Target, an RNA-binding protein (or one domain of it) from an unclassified Candidatus Omnitrophota bacterium: MTRKKGKKPEEIGLIISQVIKKLDTKTHGSIEEIVQAWHNAVEAKAISHTKPVAIKKNILTIEVDSSTWLYMLSLKKKNTLLKMQKALGKEKIKDIRFRMGEIM

Starting binder, a 120-residue nanobody (VHH), numbered sequentially along the chain: QVQLQESGGGLVQPGGSLRLSCAASGSISSINAMGWYRQTPGNQRELVATILSEELTLYADSLKGRFTISRENAENTVYLQMNSLKPEDTAIYYCKYVDFGPPSGPKTYWGQGTQVTVSS

Computed backbone of the complex, before any changes:
């Protein structure tokens, strides 16, 4: 009886804690998941010319260090976005935006 | 190889503040993330905060608003400003460095940890 009485509140608290822990773990891994998904979605040469720098309202912003790479990546945006969505989920990323920036 | 040096831990009263620092040295990649995790005895390390850039930071939801992560890119140093500290924040805080360099995939490095103790 003590086990059921003391365990019922603890069981509910444990379940809520496990849900919060899953959300924290999911959030905790999302930067690493975003960067790895980006690196898998583009050709190897593009990696050193790009850097994920923000995600707001599920729009990923990528800084690019040259106008040539920005143009080339913009041409491939639709296919790159599909790869990112397969890796991260469509709810997590809705679009990719490019801007010029310094990567080094 | 990347070496991490943590500092800034110590003993503080509830409601107080501490600032942790972690400097990365060695073979530093241009694409890396740094962050802070913490661990209490008998438990797994848990996320506190992670930063890739000033606009791409993530925090554990329970710590949002009290802790702020920042970094100085030129010095490869990450900071954790911890305000309104509570006894439950007592833990060993570990610096984490993740190298996303091309083709080998990500590689993770951990610091030795710095103790934060919050008690009256």
């Amino acid at each position: 009886m003590t086990r059921k009485k003391g365990k019922k509140p603890e069981e509910i608290g444990l379940i809520i804690s496990q849900v919060i822990k899953k959300l924290d773990t999911k959030t905790h891994g999302s930067i690493e998941e975003i960067v790895q998904a980006w690196h898998n979605a583009v050709e190897a040469k593009a990696i050193s010319h790009t850097k994920p720098v923000a995600i707001k309202k599920n729009i990923l912003t990528i800084e690019v260090d040259s106008s040539t790479w920005l143009y080339m990546l913009s041409l491939k945006k639709k296919n790159t976005l599909l790869k990112m969505q397969k890796a991260l989920g469509k709810e997590k990323i809705k679009d990719i935006r490019f801007r010029m920036g310094e990567i080094m | 190889q990347v070496q991490l040096q943590e500092s800034g831990g110590g003993l503080v009263q509830p409601g107080g503040s501490l600032r942790l620092s972690c400097a990365a040295s060695g073979s530093i990649s241009s694409i890396n993330a740094m962050g802070w995790y913490r661990q209490t005895p008998g438990n797994q390390r848990e996320l506190v905060a992670t930063i890739l850039s000033e606009e791409l930071t993530l925090y554990a939801d329970s710590l949002k608003g009290r802790f702020t992560i920042s970094r100085e890119n030129a010095e490869n140093t990450v900071y954790l400003q911890m305000n309104s500290l509570k006894p439950e924040d007592t833990a060993i805080y570990y610096c984490k460095y993740v190298d996303f360099g091309p083709p080998s995939g990500p590689k993770t490095y951990w610091g030795q940890g710095t103790q934060v103790t919050v008690s009256s």

The site combined a target helix, carrying Ile31, Glu32 and Val35, with a strand running through Lys51, Pro52, Val53 and Ala54, and the nearby Arg99. The binder's CDR2 met the strand and the start of the helix, CDR3 lay against the helix, and CDR1 reached target Lys51. All structures and binding outcomes described here were computed, and none was measured. Each variant was made from the parent sequence, meaning the best design up to that point.

Ala33→Met, Ile51→Leu and Glu55→Leu were made together, and in the modelled complex this variant bound less favorably than the parent sequence. Binder Ala33 and Ile51 had only grazed target Ile31, whereas Glu55 in CDR2 had rested on target Ala54 and formed a salt bridge with Arg99. Leucine cannot form that bridge, a plausible cost, but the variant had no reliable pose and the three effects could not be separated.

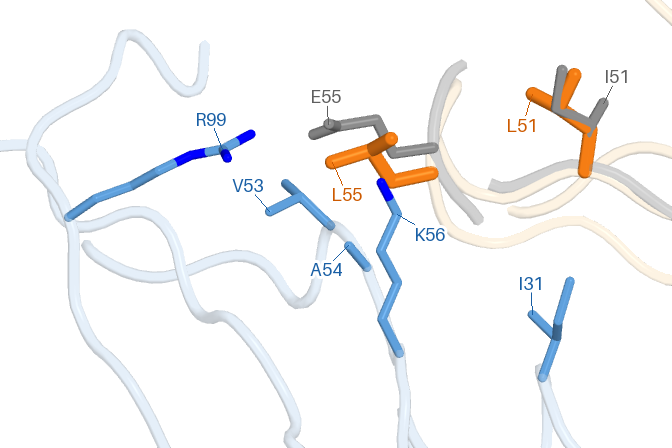
Glu55→Leu and Ile51→Leu laid onto the parent's pose, with old side chains gray, new ones orange, and target Ile31, Val53, Ala54, Lys56 and Arg99 blue. Here and below, any dashes link polar atoms that lie close in one sampled model; the discussion ignores those that don't recur across predictions.

Against the parent sequence, Leu56→Ile was predicted to lose on binding. This CDR2 leucine had nestled among target Ile31, Pro52, Val53, Ala54 and Ile55, with a backbone-to-backbone hydrogen bond to Val53. The variant could not be placed with confidence. Isoleucine is equally hydrophobic but branches closer to the backbone, which may have spoiled the fit against the strand.

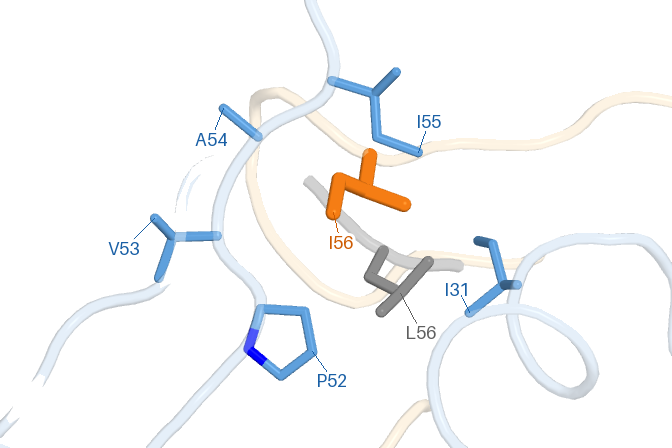
Leu56→Ile with target Ile31, Pro52, Val53, Ala54 and Ile55.

Versus the parent sequence, the Leu52→Ile variant was expected to be a far weaker binder. Leu52, also in CDR2, had spanned the target's helix and strand by touching Val35 and Pro52. No dependable pose emerged for the variant. Since the mutation only moved a methyl group, this position appeared sensitive to side-chain shape.

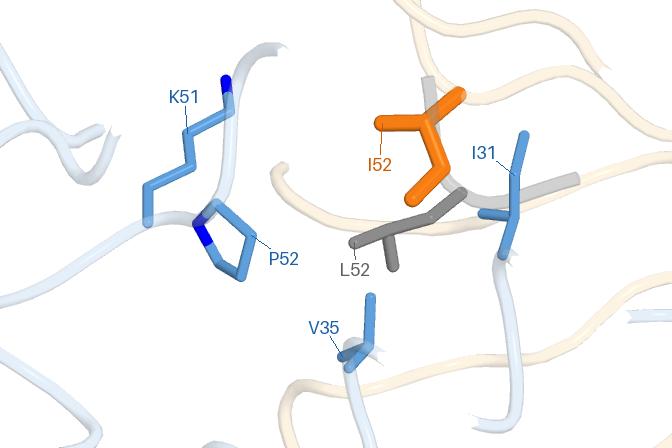
Leu52→Ile with target Ile31, Val35, Lys51 and Pro52.

The Val98→His variant was built from the parent sequence and was computed to be much the weaker binder. Val98 in CDR3 had made only glancing contact with target Glu32, too little to explain the loss. A larger, more polar ring may have crowded the interface or disturbed the loop, but there was no trustworthy pose to check.

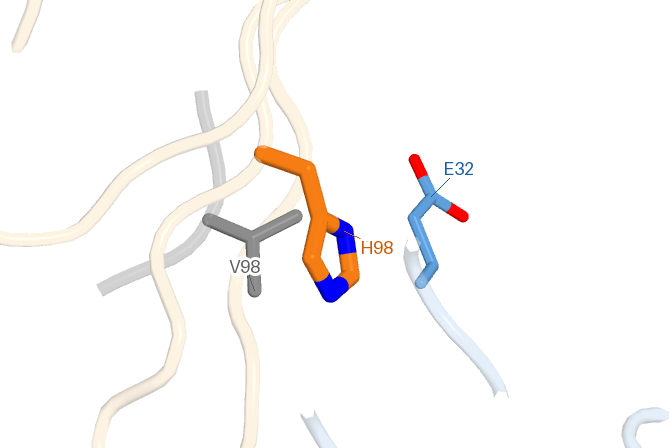
Val98→His beside target Glu32.

For Gly101→Leu, the predicted outcome was a tighter binder than the parent sequence. The CDR3 glycine had no stable contact with the target, and the leucine just brushed target Ile47. Meanwhile, binder Leu52 traded target Val35 and Pro52 for Ile31 and Lys51. The gain may have come from this repacking or from a less flexible loop, since the direct contact was so light. The mutation was carried forward.

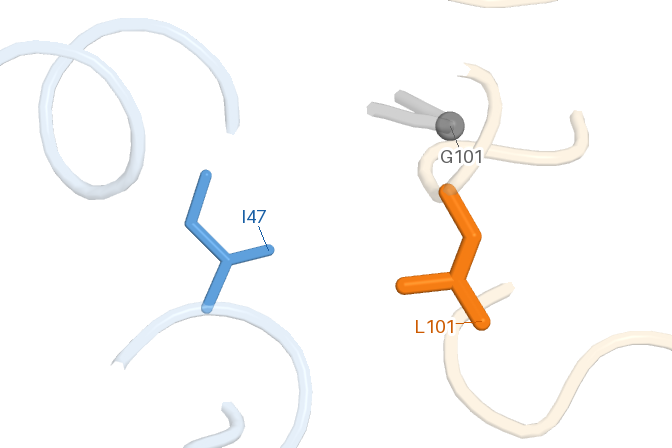
Gly101→Leu beside target Ile47.

Ser53→Thr, Pro102→Tyr and Pro106→Met together gave a better predicted binder than the parent sequence. In CDR2, Thr53 kept serine's packing against target Val53 and its hydrogen bond to that residue's backbone. In CDR3, position 102 had no lasting target contact before or after, while Met106 lay against target Glu32 where proline had met Gln36. Binder Ile31 also recovered its starting contact with target Lys51. No single mutation could be credited, and all three joined the parent sequence.

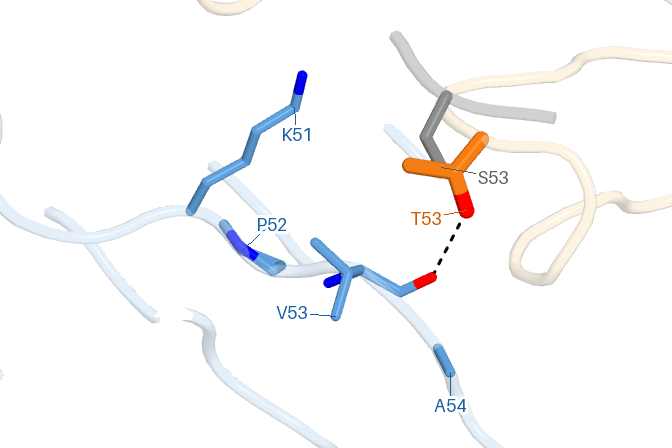
Ser53→Thr with target Lys51, Pro52, Val53 and Ala54.

In the modelled complex, the Lys96→His variant bound far less favorably than the parent sequence. Lys96 in CDR3 had formed a salt bridge with target Glu32. Histidine held no consistent contact with the target, and the binder shifted. Being shorter and mostly uncharged at neutral pH, it probably lacked both the reach and the charge to pair with the glutamate.

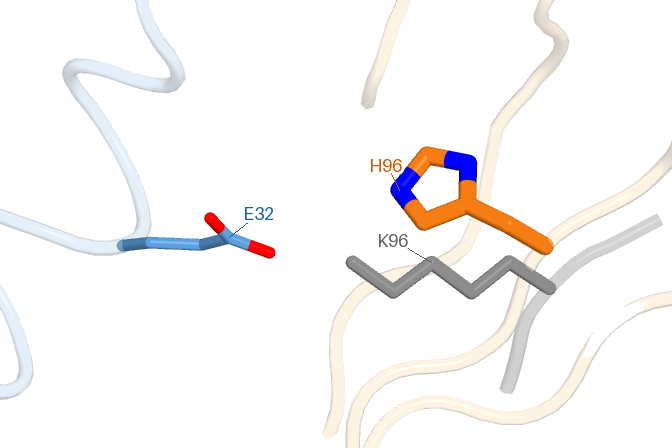
Lys96→His beside target Glu32.

Against the parent sequence, Ser30→Val was predicted to roughly tie on binding. Binder Ser30 in CDR1 had made a backbone hydrogen bond to target Lys51 and leaned on Ile103 and Met104. Valine only skimmed these residues, and binder Ile31 lost its packing against target Lys51. These CDR1 contacts therefore seemed to contribute little overall, and the parent sequence kept serine.

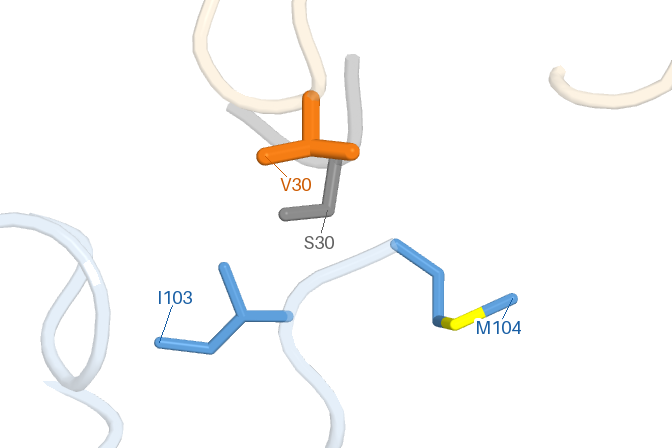
Ser30→Val with target Ile103 and Met104.

Versus the parent sequence, the Phe100→Pro variant was expected to be a much weaker binder. The CDR3 phenylalanine had covered Glu32 and Val35 on the target helix, and the variant had no well-defined pose. Proline removes the broad aromatic surface and restricts the backbone, and either change could have accounted for the loss.

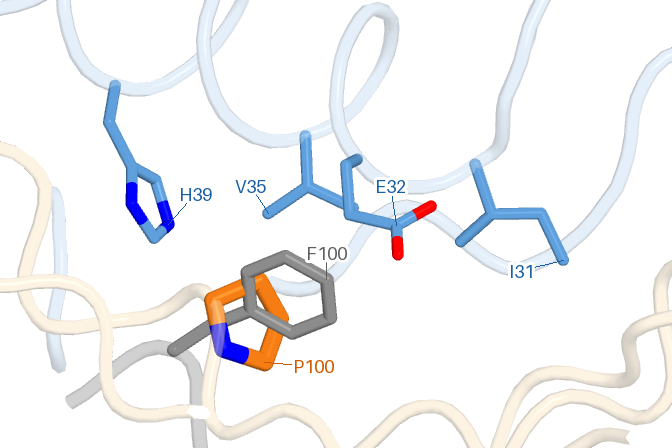
Phe100→Pro laid onto the parent's pose, with target Ile31, Glu32, Val35 and His39.

Built from the same parent sequence, the Leu56→Gln variant was computed to bind far more weakly. Binder Leu56 had sat against target Ile31, Pro52, Val53 and Ile55, all nonpolar. The variant could not be positioned reliably, but burying an amide there would probably cost hydrogen bonds to water without replacing them. Together with the isoleucine result, this suggested a need for both hydrophobicity and leucine's shape.

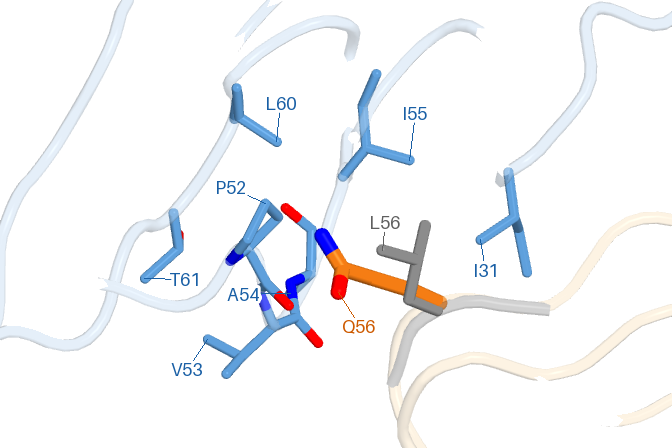
Leu56→Gln laid onto the parent's pose, with target residues including Ile31, Pro52, Val53 and Ile55.

For Ser30→Asn, Leu58→Ile and Phe100→Leu combined, the predicted outcome was a looser binder than the parent sequence. Asn30 gave up serine's hydrogen bond and packing, only grazing target Lys51 and Met104. Ile58 in CDR2 still met target Ser30 and Ile31, and Leu100 still met target Glu32 and Val35. The pose moved, and binder Met106 added contacts with target Val35 and Gln36. The contacts did not single out a cause.

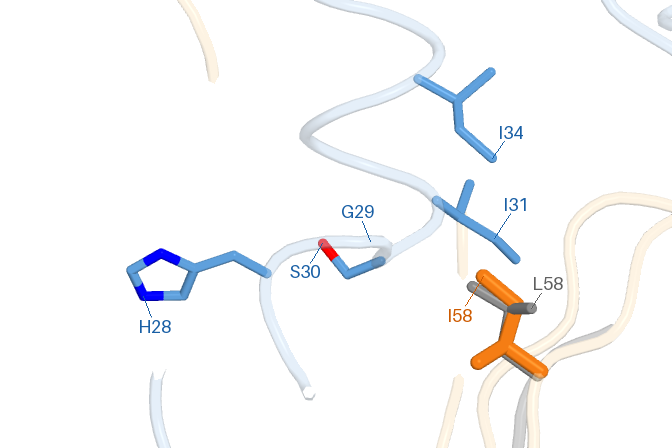
Leu58→Ile with target His28, Gly29, Ser30, Ile31 and Ile34.

Leu52→Gln gave a far poorer predicted binder than the parent sequence. The leucine's packing against target Ile31 and Lys51 was replaced by a hydrogen bond to the backbone of target Pro52, and the binder changed position. The new bond apparently did not make up for the lost nonpolar fit, which isoleucine had also seemed unable to reproduce.

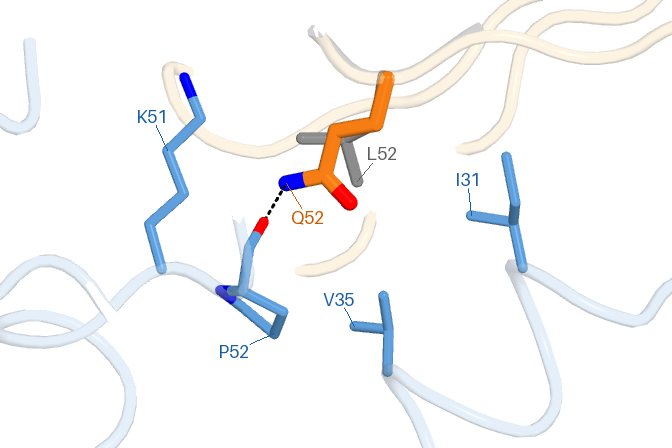
Leu52→Gln with target Ile31, Val35, Lys51 and Pro52.

In the modelled complex, the variant with Leu52→Gln, Leu56→Trp and Phe100→Glu bound far less favorably than the parent sequence. The two leucines had gripped target Ile31 and the strand, and Phe100 had lain on target Glu32 and Val35. No credible pose was found. Gln52 had already been very costly alone, so crowding by tryptophan or repulsion between glutamates remained only possible additions.

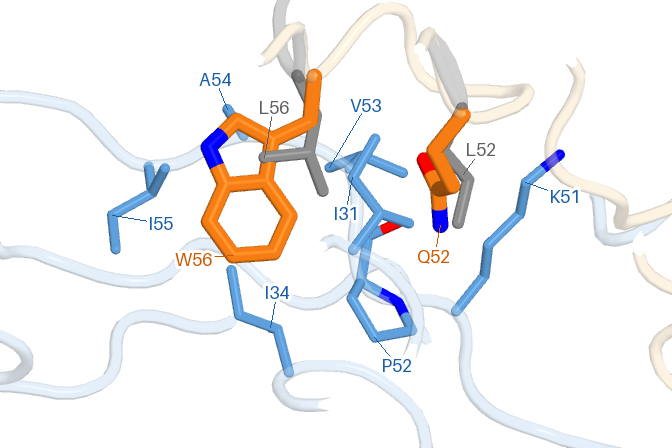
Leu56→Trp and Leu52→Gln laid onto the parent's pose, with target Ile31, Ile34 and Lys51 through Ile55.

Against the parent sequence, the combination of Thr50→Tyr, Lys96→His and Phe100→Met was predicted to lose heavily on binding. Thr50 in CDR2 had lightly touched target Ile31, while binder Lys96 and Phe100 had both engaged target Glu32. The variant's placement was uncertain. His96 had caused a large loss by itself, so little could be concluded about the tyrosine or methionine.

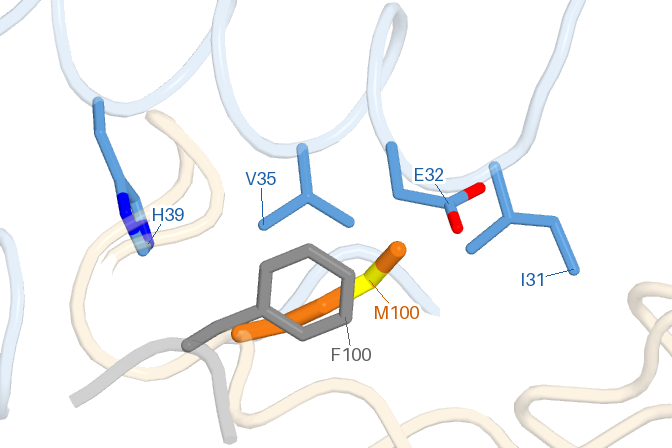
Phe100→Met laid onto the parent's pose, with target Ile31, Glu32, Val35 and His39.

Versus the parent sequence, the Glu55→Arg variant was expected to be the weaker binder. Arginine still rested on target Ala54, but the salt bridge with target Arg99 gave way to two positive charges close together. Their repulsion plausibly explained why the pose shifted and binder Leu52 came away from target Lys51.

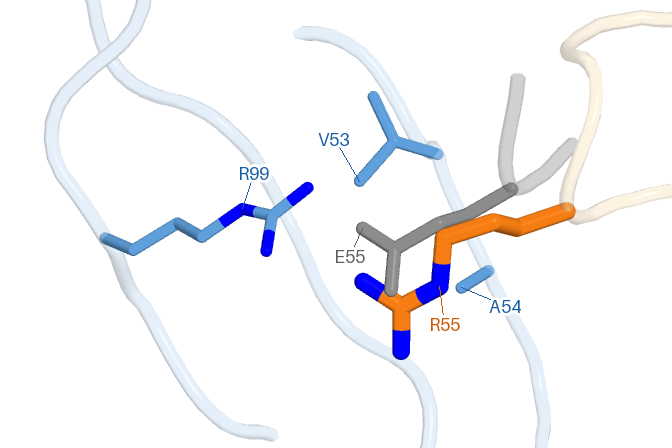
Glu55→Arg with target Val53, Ala54 and Arg99.

The Glu55→Gly variant, made from the same parent sequence, was computed to be a far weaker binder. Glycine left no side chain to meet target Ala54 or Arg99, and the complex had no settled pose. The larger loss than with arginine suggested that packing or backbone stiffness mattered here in addition to charge.

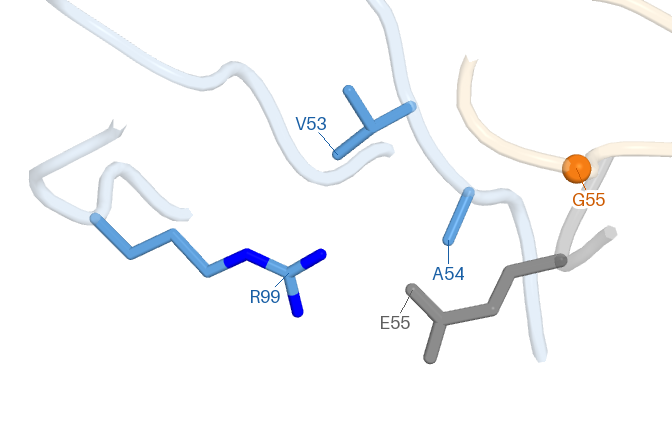
Glu55→Gly laid onto the parent's pose, with target Val53, Ala54 and Arg99.

For Thr53→Trp, the predicted outcome was a much looser binder than the parent sequence. The threonine had sat against target Val53 and hydrogen-bonded to its backbone, as serine had earlier. Tryptophan lacks their hydroxyl and was probably too bulky so close to the strand, although no reliable pose was available to confirm this.

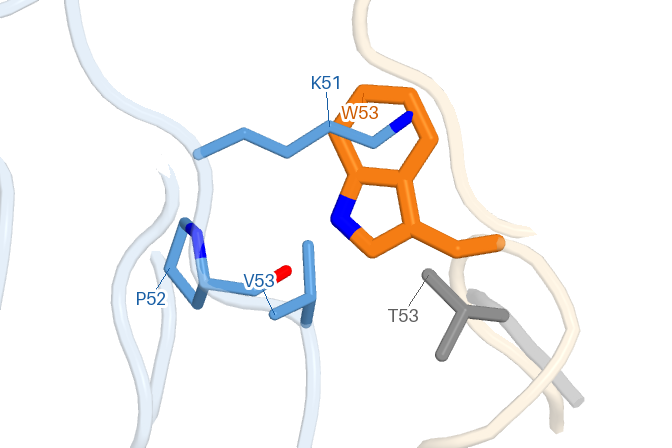
Thr53→Trp laid onto the parent's pose, with target Lys51, Pro52 and Val53.

Leu58→Asn gave a better predicted binder than the parent sequence. The leucine had lain against target Ser30 and Ile31, and asparagine kept the Ile31 contact while hydrogen-bonding to Ser30. The pose shifted, and binder Leu56 lost touch with target Ile55. An amide probably suited this partly polar spot because it could pair with the serine, which leucine and isoleucine side chains cannot do. The mutation was carried forward.

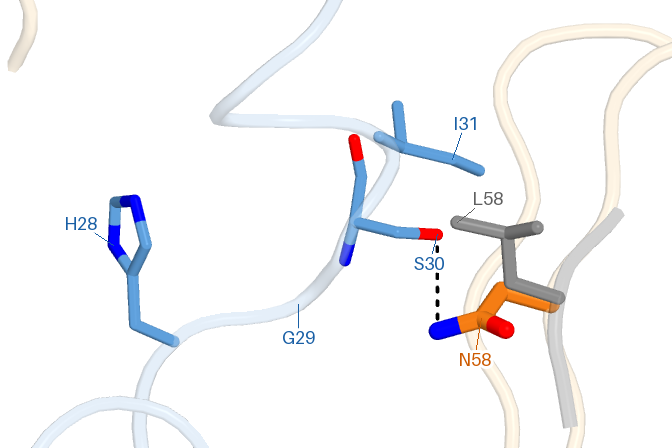
Leu58→Asn with target His28, Gly29, Ser30 and Ile31.

The best design overall carried Ser53→Thr, Leu58→Asn, Gly101→Leu, Pro102→Tyr and Pro106→Met. It was predicted to bind far better than the starting nanobody, and its interface was modelled with confidence.

Final binder: QVQLQESGGGLVQPGGSLRLSCAASGSISSINAMGWYRQTPGNQRELVATILTEELTNYADSLKGRFTISRENAENTVYLQMNSLKPEDTAIYYCKYVDFLYPSGMKTYWGQGTQVTVSS

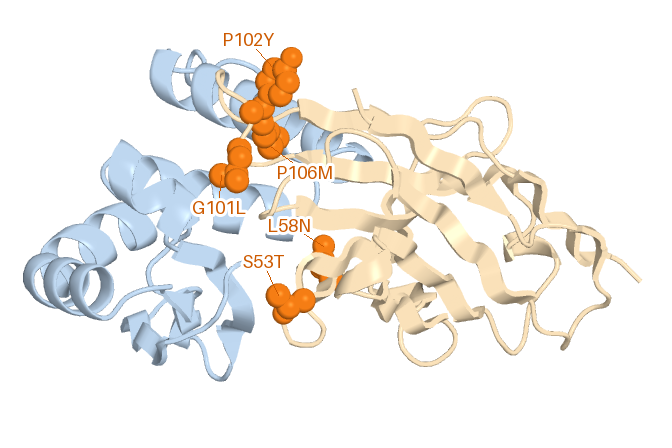
The whole final complex, with the target pale blue, the binder pale orange, and side chains that differ from the start as orange spheres.

Against this target, the predictions favored a closely fitted hydrophobic center. Binder Leu52 and Leu56 held target Ile31 and the neighboring strand, and even isoleucine was a poor substitute for either. Binder Phe100 covered target Glu32 and Val35, with a backbone hydrogen bond to His39 in the final design. Keeping that ring was the best-supported choice, though only proline was tried there alone.

Around this center they favored matched polar partners: a long positive side chain at binder position 96 for target Glu32, an acid at 55 for target Arg99 and, in the final design, Lys56, a small hydroxyl residue at 53 for the backbone of target Val53, and asparagine at 58 for target Ser30. Framework Tyr37 also hydrogen-bonded to the backbone of target Thr27 and Gly29, but was never varied. In CDR3, leucine was preferred to glycine at 101, while Tyr102 and Met106 were supported only as a set with Thr53. Binder position 30 tolerated valine.

The predictions argued against glutamine at binder position 52 or 56, tryptophan at 53, arginine or glycine at 55, histidine at 96 or 98, and proline at 100. They favored preserving the central packing and salt bridges while adjusting the residues around them.